# A nanobody against a bacterial 2Fe-2S domain protein

An arginine on a loop of the target, a bacterial 2Fe-2S iron-sulfur cluster binding domain-containing protein, meets the starting nanobody through both its backbone and its charged side chain. All structures here are computed, and every verdict on binding rests on a prediction of interface quality, with nothing measured.

Target sequence: MAEDPGPPDSFVVELARSGRQVRVAADTTILQALLAVEPVDFQCLRGECGTCVQRVVAGTPAHRDTVLSPRAKAANKRIAICVSRSRTPVLVLDL

Starting nanobody: QVQLQESGGGLVQPGGSLRLSCAASGSSFSPDAMGWYRQTPGNQRELVATITDDGIILYADSLKGRFTISRENAENTVYLQMNSLKPEDTAIYYCKYLEIISLYESASYWGQGTQVTVSS

Computed backbone of the complex, before any changes:
């Protein structure tokens, strides 16, 4: 078998407002994982209109969106939770 | 293993002040975030304040500037100055510590909690 290329694409999201942690499985978006454990009132579920952009308190996003500017992506202070993931094992969001 | 030492809680009258401290030891790295949460019986734990190593400070919206978080970088210690205390501030206050060590490893710790009671 070829050498494994890296870690599993799952990670933990910590909700800063409660300290609760939610695991985001490899086949699940951050938005889906949050909606599964608590009702969240988001209008856009497709990552195309920017309404799913959330503030990052700690950790580093893996950006996959087409909404944030290159400068905003480089700053790593915002994330589109409907499509983007995490480069770090924990991502802390201002939720 | 990181160990958290909380202090500064106790009984105080309404309108009074307390200063909580939380010192972290046992790690060669600075924490990415430290902060305070509080909990009353039968309720979920809620944010009081968080401060990050790059200067982000986040407060619970309801505190309206009555509480101030600060950090002593040399000692990995955070402080929570609590002014104008009200009976609804009565809770167990927990220190929270987060360390992101690498792309594959992080560590998170909670203190044992310190009781703050605001009562006449």
């Amino acid at each position: 078998m070829a050498e494994d290329p890296g870690p599993p694409d799952s990670f933990v999201v910590e909700l800063a407002r409660s300290g609760r942690q939610v695991r985001v499985a490899a086949d699940t978006t951050i938005l889906q994982a949050l909606l599964a454990v608590e009702p969240v009132d988001f209008q856009c579920l497709r990552g195309e209109c920017g309404t799913c952009v959330q503030r990052v308190v700690a950790g580093t996003p893996a950006h996959r969106d087409t909404v944030l500017s290159p400068r905003a992506k480089a700053a790593n202070k915002r994330i589109a939770i409907c499509v983007s993931r995490s480069r770090t094992p924990v991502l802390v969001l201002d939720l | 293993q990181v160990q958290l030492q909380e202090s500064g809680g106790g009984l105080v009258q309404p309108g009074g002040s307390l200063r909580l401290s939380c010192a972290a030891s046992g790690s060669s790295f600075s924490p990415d975030a430290m902060g305070w949460y509080r909990q009353t019986p039968g309720n979920q734990r809620e944010l009081v304040a968080t401060i990050t190593d790059d200067g982000i400070i986040l407060y619970a919206d309801s505190l309206k500037g009555r509480f101030t978080i600060s950090r002593e970088n040399a000692e990995n210690t955070v402080y929570l100055q609590m002014n104008s205390l009200k009976p609804e501030d009565t809770a167990i206050y927990y220190c929270k510590y987060l360390e992101i060590i690498s792309l594959y490893e992080s560590a998170s710790y909670w203190g044992q909690g310190t009781q703050v009671t605001v009562s006449s």

Numbering runs sequentially along each chain, without an antibody scheme. The arginine is target Arg17, which forms backbone hydrogen bonds with the nanobody's Leu47 and Tyr59 and a salt bridge with its Asp61. Elsewhere, the nanobody's CDR2 covers target Val57 and Lys77, and CDR3 reaches target Glu14, Arg87 and Thr88.

Every swap is in the nanobody. Each variant is compared with the template, the best design so far, which is initially the starting sequence.

## p.Ser108Lys

This CDR3 swap is predicted to impair binding severely. Ser108 only grazes target Gln21, yet with lysine the complex cannot be modelled confidently. A long, charged side chain may fit poorly here, and the template keeps serine.

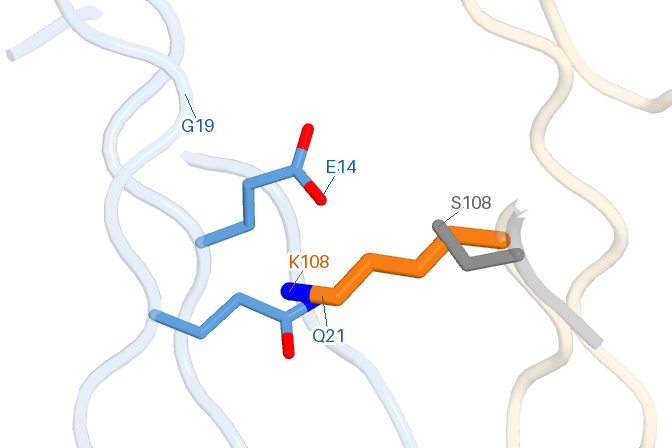
p.Ser108Lys overlaid on the template's pose near target Glu14, Gly19 and Gln21, with the old side chain gray, the new one orange and target residues blue. Dashes in these pictures mark polar contacts in a single prediction; some don't hold up in repeat predictions, and the text doesn't count them.

## p.Tyr59Pro

Proline at this CDR2 position is predicted to impair binding and is dropped. The backbone hydrogen bond from Tyr59 to target Arg17 disappears, along with Leu58's packing and Asp61's salt bridge to that arginine. Proline lacks an amide hydrogen and restricts the backbone, which may unsettle the whole segment.

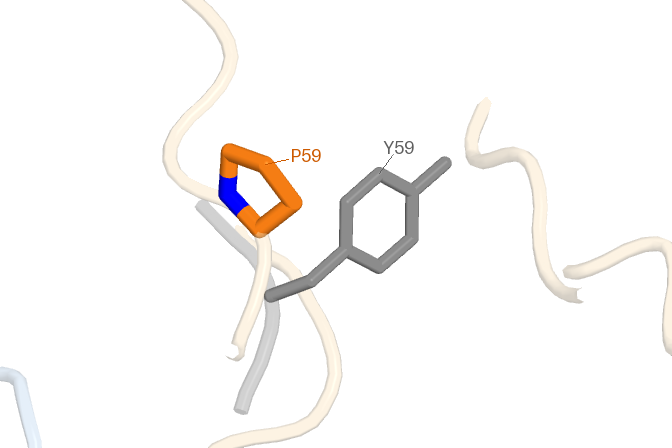
Close-up of p.Tyr59Pro, with no target residue near enough to draw.

## p.Lys96Tyr

This change in CDR3 is predicted to impair binding greatly, so lysine stays. Lys96 forms a salt bridge with target Glu14, which neutral tyrosine cannot replace. The variant has no reliable pose, suggesting that the charge pair helps position the nanobody.

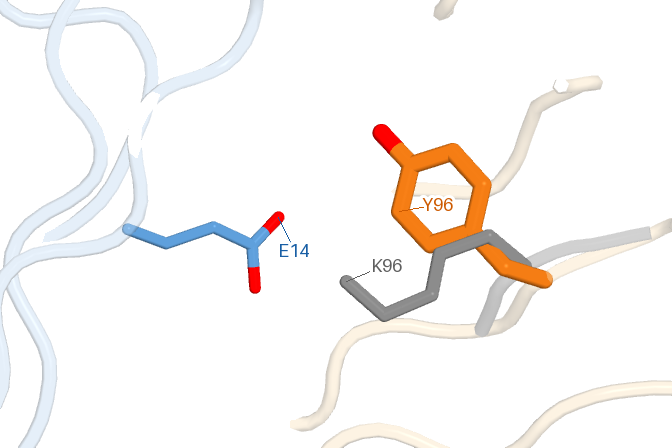
p.Lys96Tyr overlaid on the template's pose beside target Glu14.

## p.Ile56Trp and p.Tyr104His

Together, these swaps are predicted to impair binding, and neither is kept. Ile56 in CDR2 rests against target Val57 and Lys77, while Tyr104 in CDR3 brushes target Pro7 and Pro8's more distant counterpart, Pro89. The variant's placement is uncertain. Tryptophan may be too bulky, but its effect cannot be separated from histidine's.

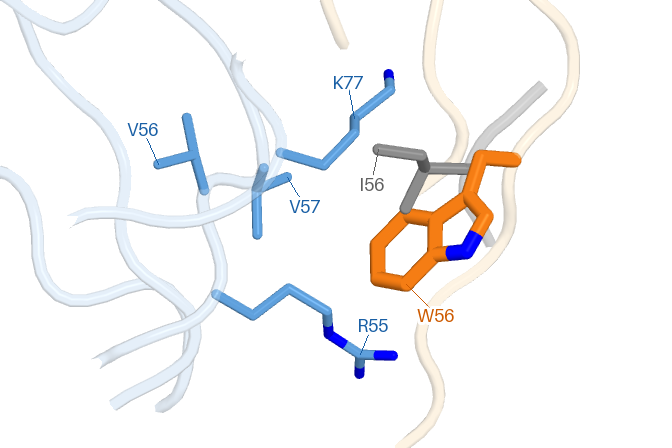
p.Ile56Trp with target Arg55, Val56, Val57 and Lys77.

## p.Ile100Leu

Exchanging these isomers in CDR3 is predicted to impair binding. Ile100 packs against target Thr88, whereas leucine yields no dependable pose. Since the two are similarly hydrophobic, isoleucine's branch near the backbone may be what matters. The template is unchanged.

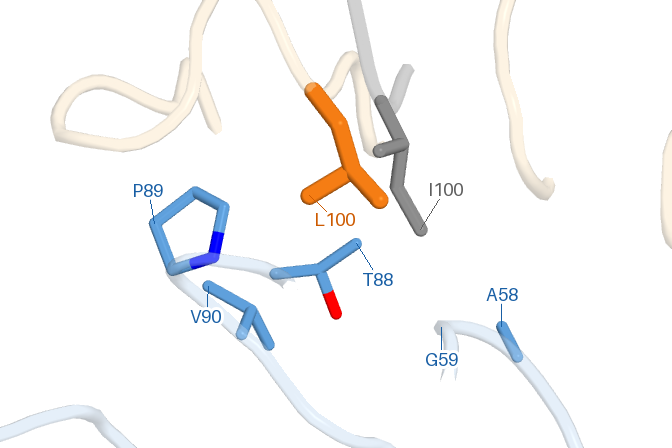
p.Ile100Leu with target Ala58, Gly59, Thr88, Pro89 and Val90.

## p.Leu58His

Histidine at this CDR2 position is predicted to impair binding sharply and is set aside. Leu58 lies against target Arg17 and Asp94, and its replacement leaves the docking unresolved. Even charged residues offer carbon surfaces, which leucine may fit better than a flat, polar ring does.

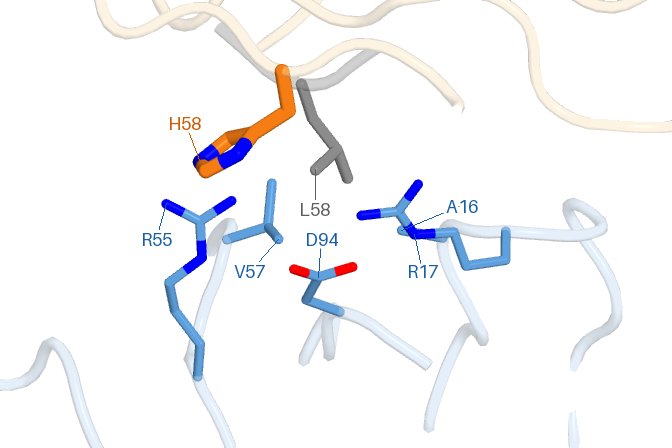
p.Leu58His overlaid on the template's pose near target Arg17, Arg55, Val57 and Asp94.

## p.Ser102Asn

This CDR3 swap is predicted to improve binding, and the variant becomes the template. Serine and asparagine are both polar and both merely skim target Pro89, so the contacts do not explain the gain.

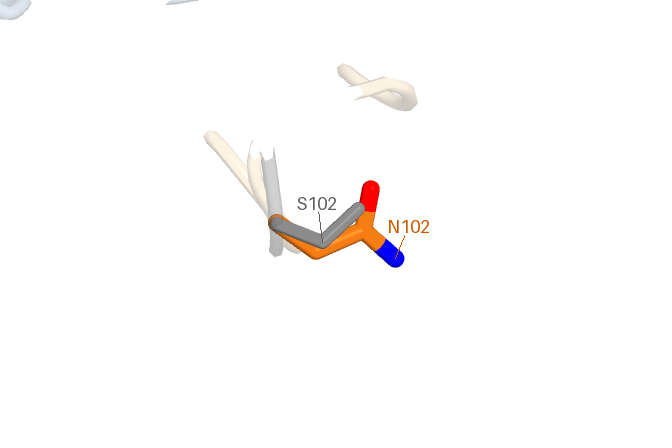
Close-up of p.Ser102Asn, with no target residue within drawing range.

## p.Leu103Tyr

Predicted binding is essentially unchanged with tyrosine at this CDR3 position. Leu103 lightly touches target Arg87, Thr88 and Pro89, while Tyr103 settles against target Pro5. Aromatic rings pair well with proline, but the new contact may simply offset the old ones. Leucine remains.

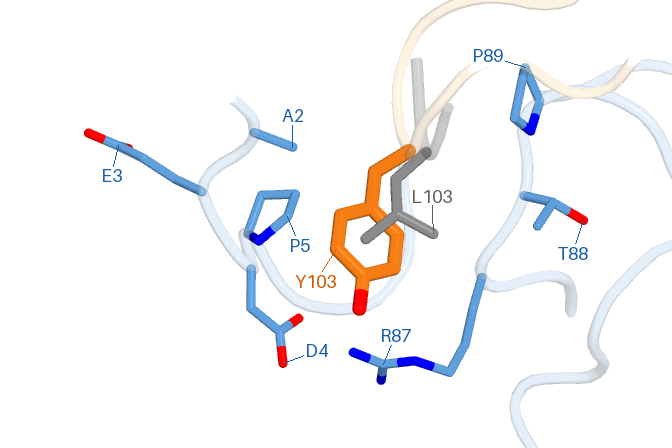
p.Leu103Tyr with target Pro5, Arg87, Thr88 and Pro89.

## p.Ala33Leu

A larger side chain at this CDR1 position is predicted to improve binding. Ala33 has no consistent contact, whereas leucine just reaches target Val57 and Val92. The touch is light, but it plausibly shields some nonpolar surface from water. Leu33 joins Asn102 in the template.

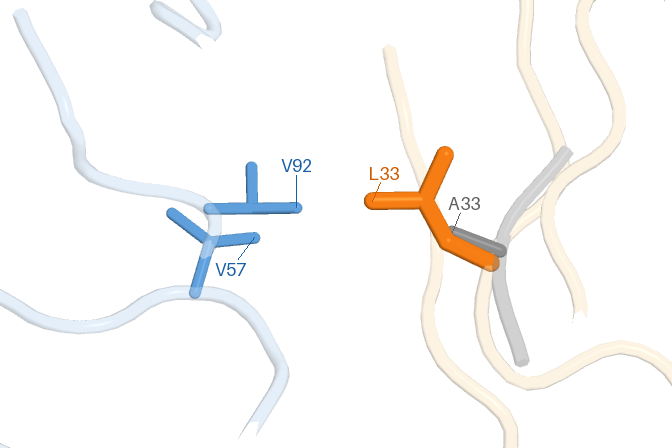
p.Ala33Leu with target Val57 and Val92.

## p.Glu105Val and p.Ser106Val

This CDR3 pair is predicted to impair binding heavily and is discarded. Glu105 grazes target Pro89, and Ser106 sits against target Val90. With both valines, no convincing pose emerges. Adjacent branched residues might distort the loop, though either swap alone could be responsible.

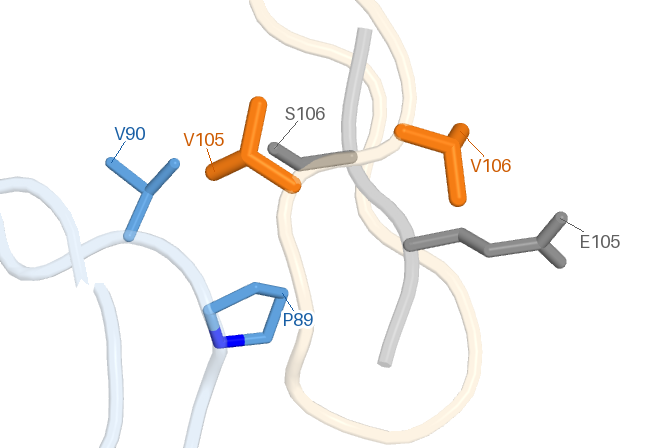
p.Glu105Val and p.Ser106Val overlaid on the template's pose near target Pro89 and Val90.

## p.Ser108Arg

Arginine at this CDR3 position is predicted to impair binding, so serine is retained. Ser108 brushes target Glu14 and Gln21. Arg108 packs more fully on Gln21, but the nanobody's Thr52 loses its contact with target Val57. As with lysine, a long cation may disturb the overall fit.

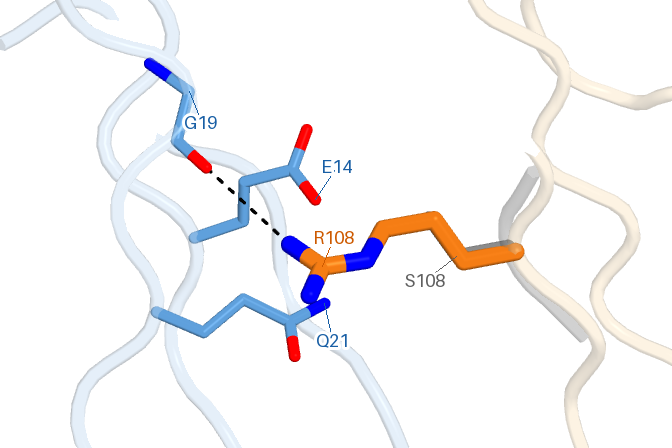
p.Ser108Arg with target Glu14, Gly19 and Gln21.

## p.Asp32Ile and p.Leu103Arg

In combination, these swaps are predicted to improve binding, and both enter the template. In CDR1, Asp32 has no stable contact, while isoleucine lightly meets target Ala58 and Val90. In CDR3, Leu103 skims target Pro5, Arg87, Thr88 and Pro89. Arginine instead packs on Pro5 and hydrogen-bonds to the backbone of target Pro5 and Gly6, a natural role for its guanidinium group.

The nanobody's Leu33 and Ile100 also gain packing on target Val92 and Val90, respectively, while its Leu58 and Tyr59 lose their contacts with target Arg17. The trade appears favorable, but neither swap can be credited alone.

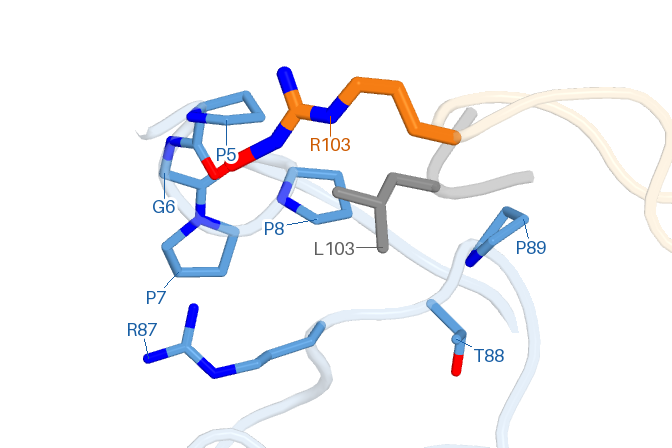
p.Leu103Arg with target Pro5, Gly6, Pro7, Pro8 and Pro89.

## p.Tyr104Lys

Lysine at this CDR3 position is predicted to impair binding and is not adopted. Tyr104 grazes target Pro8 and Pro89, and lysine keeps only the touch on Pro89. Such faint contacts explain little, though a positive charge next to the nanobody's Arg103 may be unfavorable.

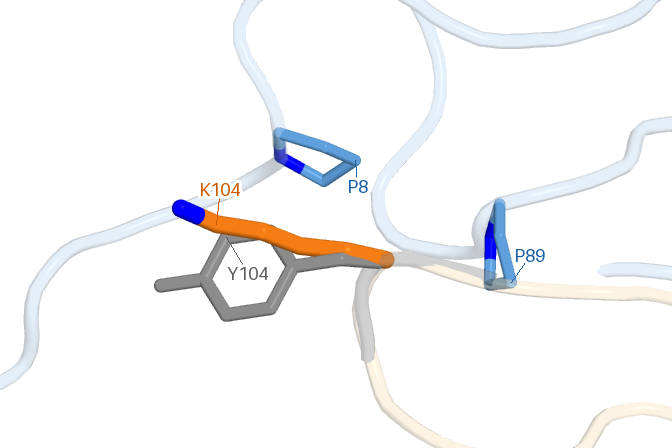
p.Tyr104Lys with target Pro8 and Pro89.

## p.Ile32Phe and p.Glu105Arg

These swaps in CDR1 and CDR3 are predicted to impair binding markedly, and the template stands. Ile32 brushes target Ala58 and Val90, and Glu105 brushes target Pro89. The variant cannot be placed with confidence. The added ring, the charge reversal or both could be the cause.

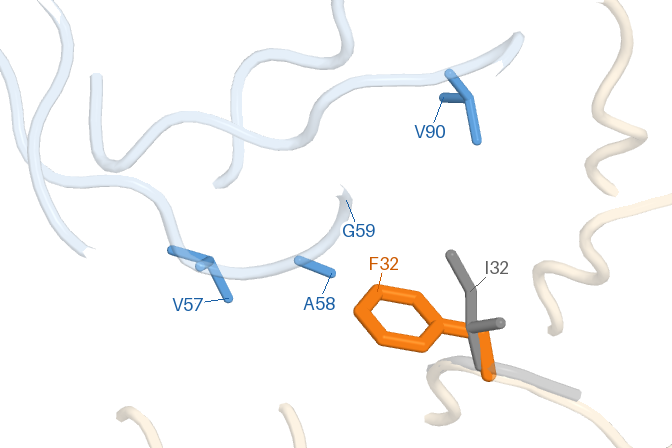
p.Ile32Phe overlaid on the template's pose near target Val57, Ala58, Gly59 and Val90.

## p.Leu33Ile and p.Arg103Ser

This pairing is predicted to impair binding, so neither swap is carried forward. In CDR1, Ile33 preserves leucine's packing on target Val92 and adds target Ala58. In CDR3, Ser103 gives up arginine's bonds to target Pro5 and Gly6 and only skims target Pro89. That loss is the likelier cause, although the swaps are not tested separately.

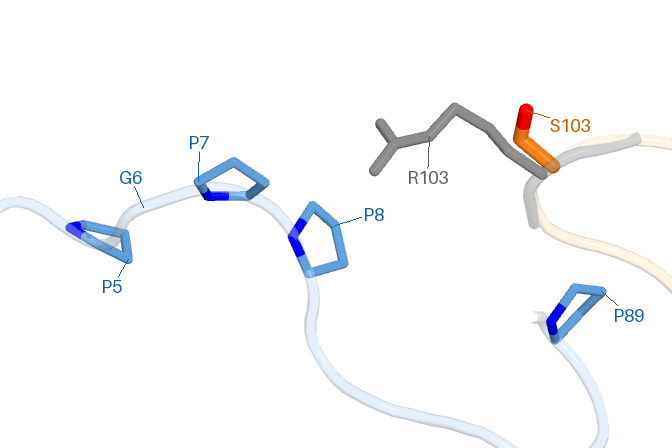
p.Arg103Ser with target Pro5, Gly6, Pro7, Pro8 and Pro89.

## p.Leu58Ile and p.Leu98Pro

Replacing both leucines is predicted to impair binding severely, and both are retained. Leu58 in CDR2 rests on target Asp94, and Leu98 in CDR3 on target Val90. No trustworthy pose remains. Proline may bend CDR3, or isoleucine may lack the shape needed at position 58.

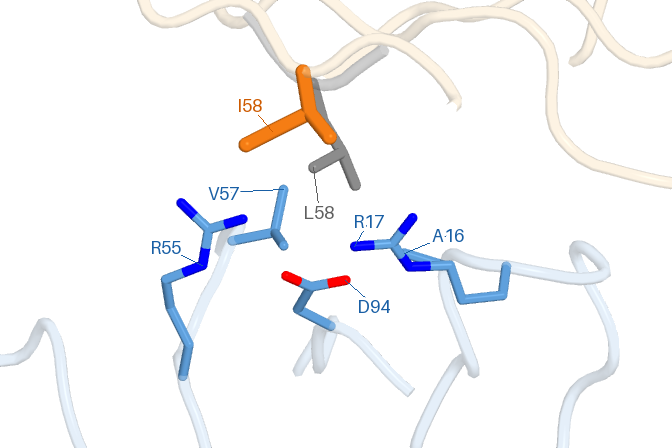
p.Leu58Ile overlaid on the template's pose near target Arg17, Arg55, Val57 and Asp94.

## p.Tyr104Asn

Asparagine at this CDR3 position leaves predicted binding about the same, and the template keeps tyrosine. Both residues lightly touch target Pro8 and Pro89, which suggests that an aromatic ring is not required here.

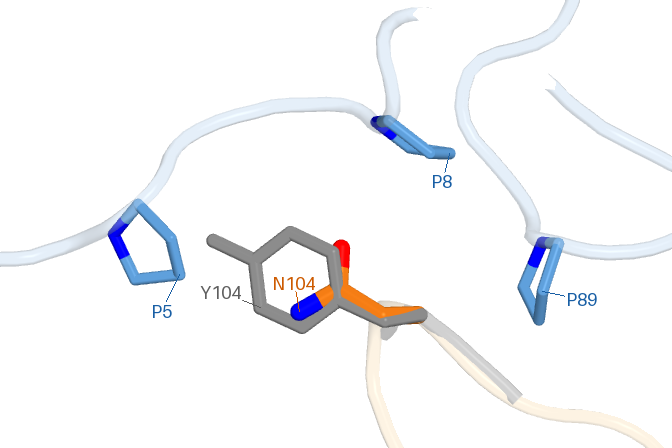
p.Tyr104Asn with target Pro5, Pro8 and Pro89.

## The resulting design

The best design carries p.Asp32Ile, p.Ala33Leu, p.Ser102Asn and p.Leu103Arg. Together they are predicted to improve binding greatly over the start, with moderate confidence in the modelled interface.

Final nanobody: QVQLQESGGGLVQPGGSLRLSCAASGSSFSPILMGWYRQTPGNQRELVATITDDGIILYADSLKGRFTISRENAENTVYLQMNSLKPEDTAIYYCKYLEIINRYESASYWGQGTQVTVSS

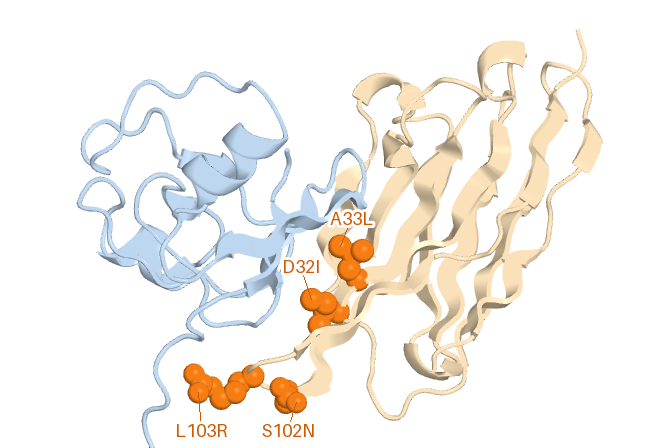
The final complex, with the target pale blue, the nanobody pale orange and side chains that differ from the start as orange spheres.

## What the target wants from a binder

The predictions favor a polar anchor beside aliphatic packing. In the framework, the nanobody's Tyr37 and Leu47 hydrogen-bond to the backbone of target Ala16 and Arg17, and its Trp110 covers target Gly19. These positions are never varied, so their importance is inferred from structure. Position 96 favors a positive charge facing target Glu14.

For packing, the models favor leucine at nanobody position 33 against target Val92, leucine at 58 against target Asp94, and isoleucine at 100 against target Thr88, Pro89 and Val90. The nanobody's Leu98 and Ser106 also meet target Val90, and its Thr52 meets target Val57. Asparagine is preferred to serine at 102, for reasons the contacts leave open. Arginine at 103, reaching the backbone of target Pro5 and Gly6, is favored in combination with Ile32.

The predictions disfavor long cations at 108, lysine at 104, proline at 59, tyrosine at 96, histidine at 58 and even leucine at 100. Both variants that replace Glu105 also fare badly, though each carries a second swap.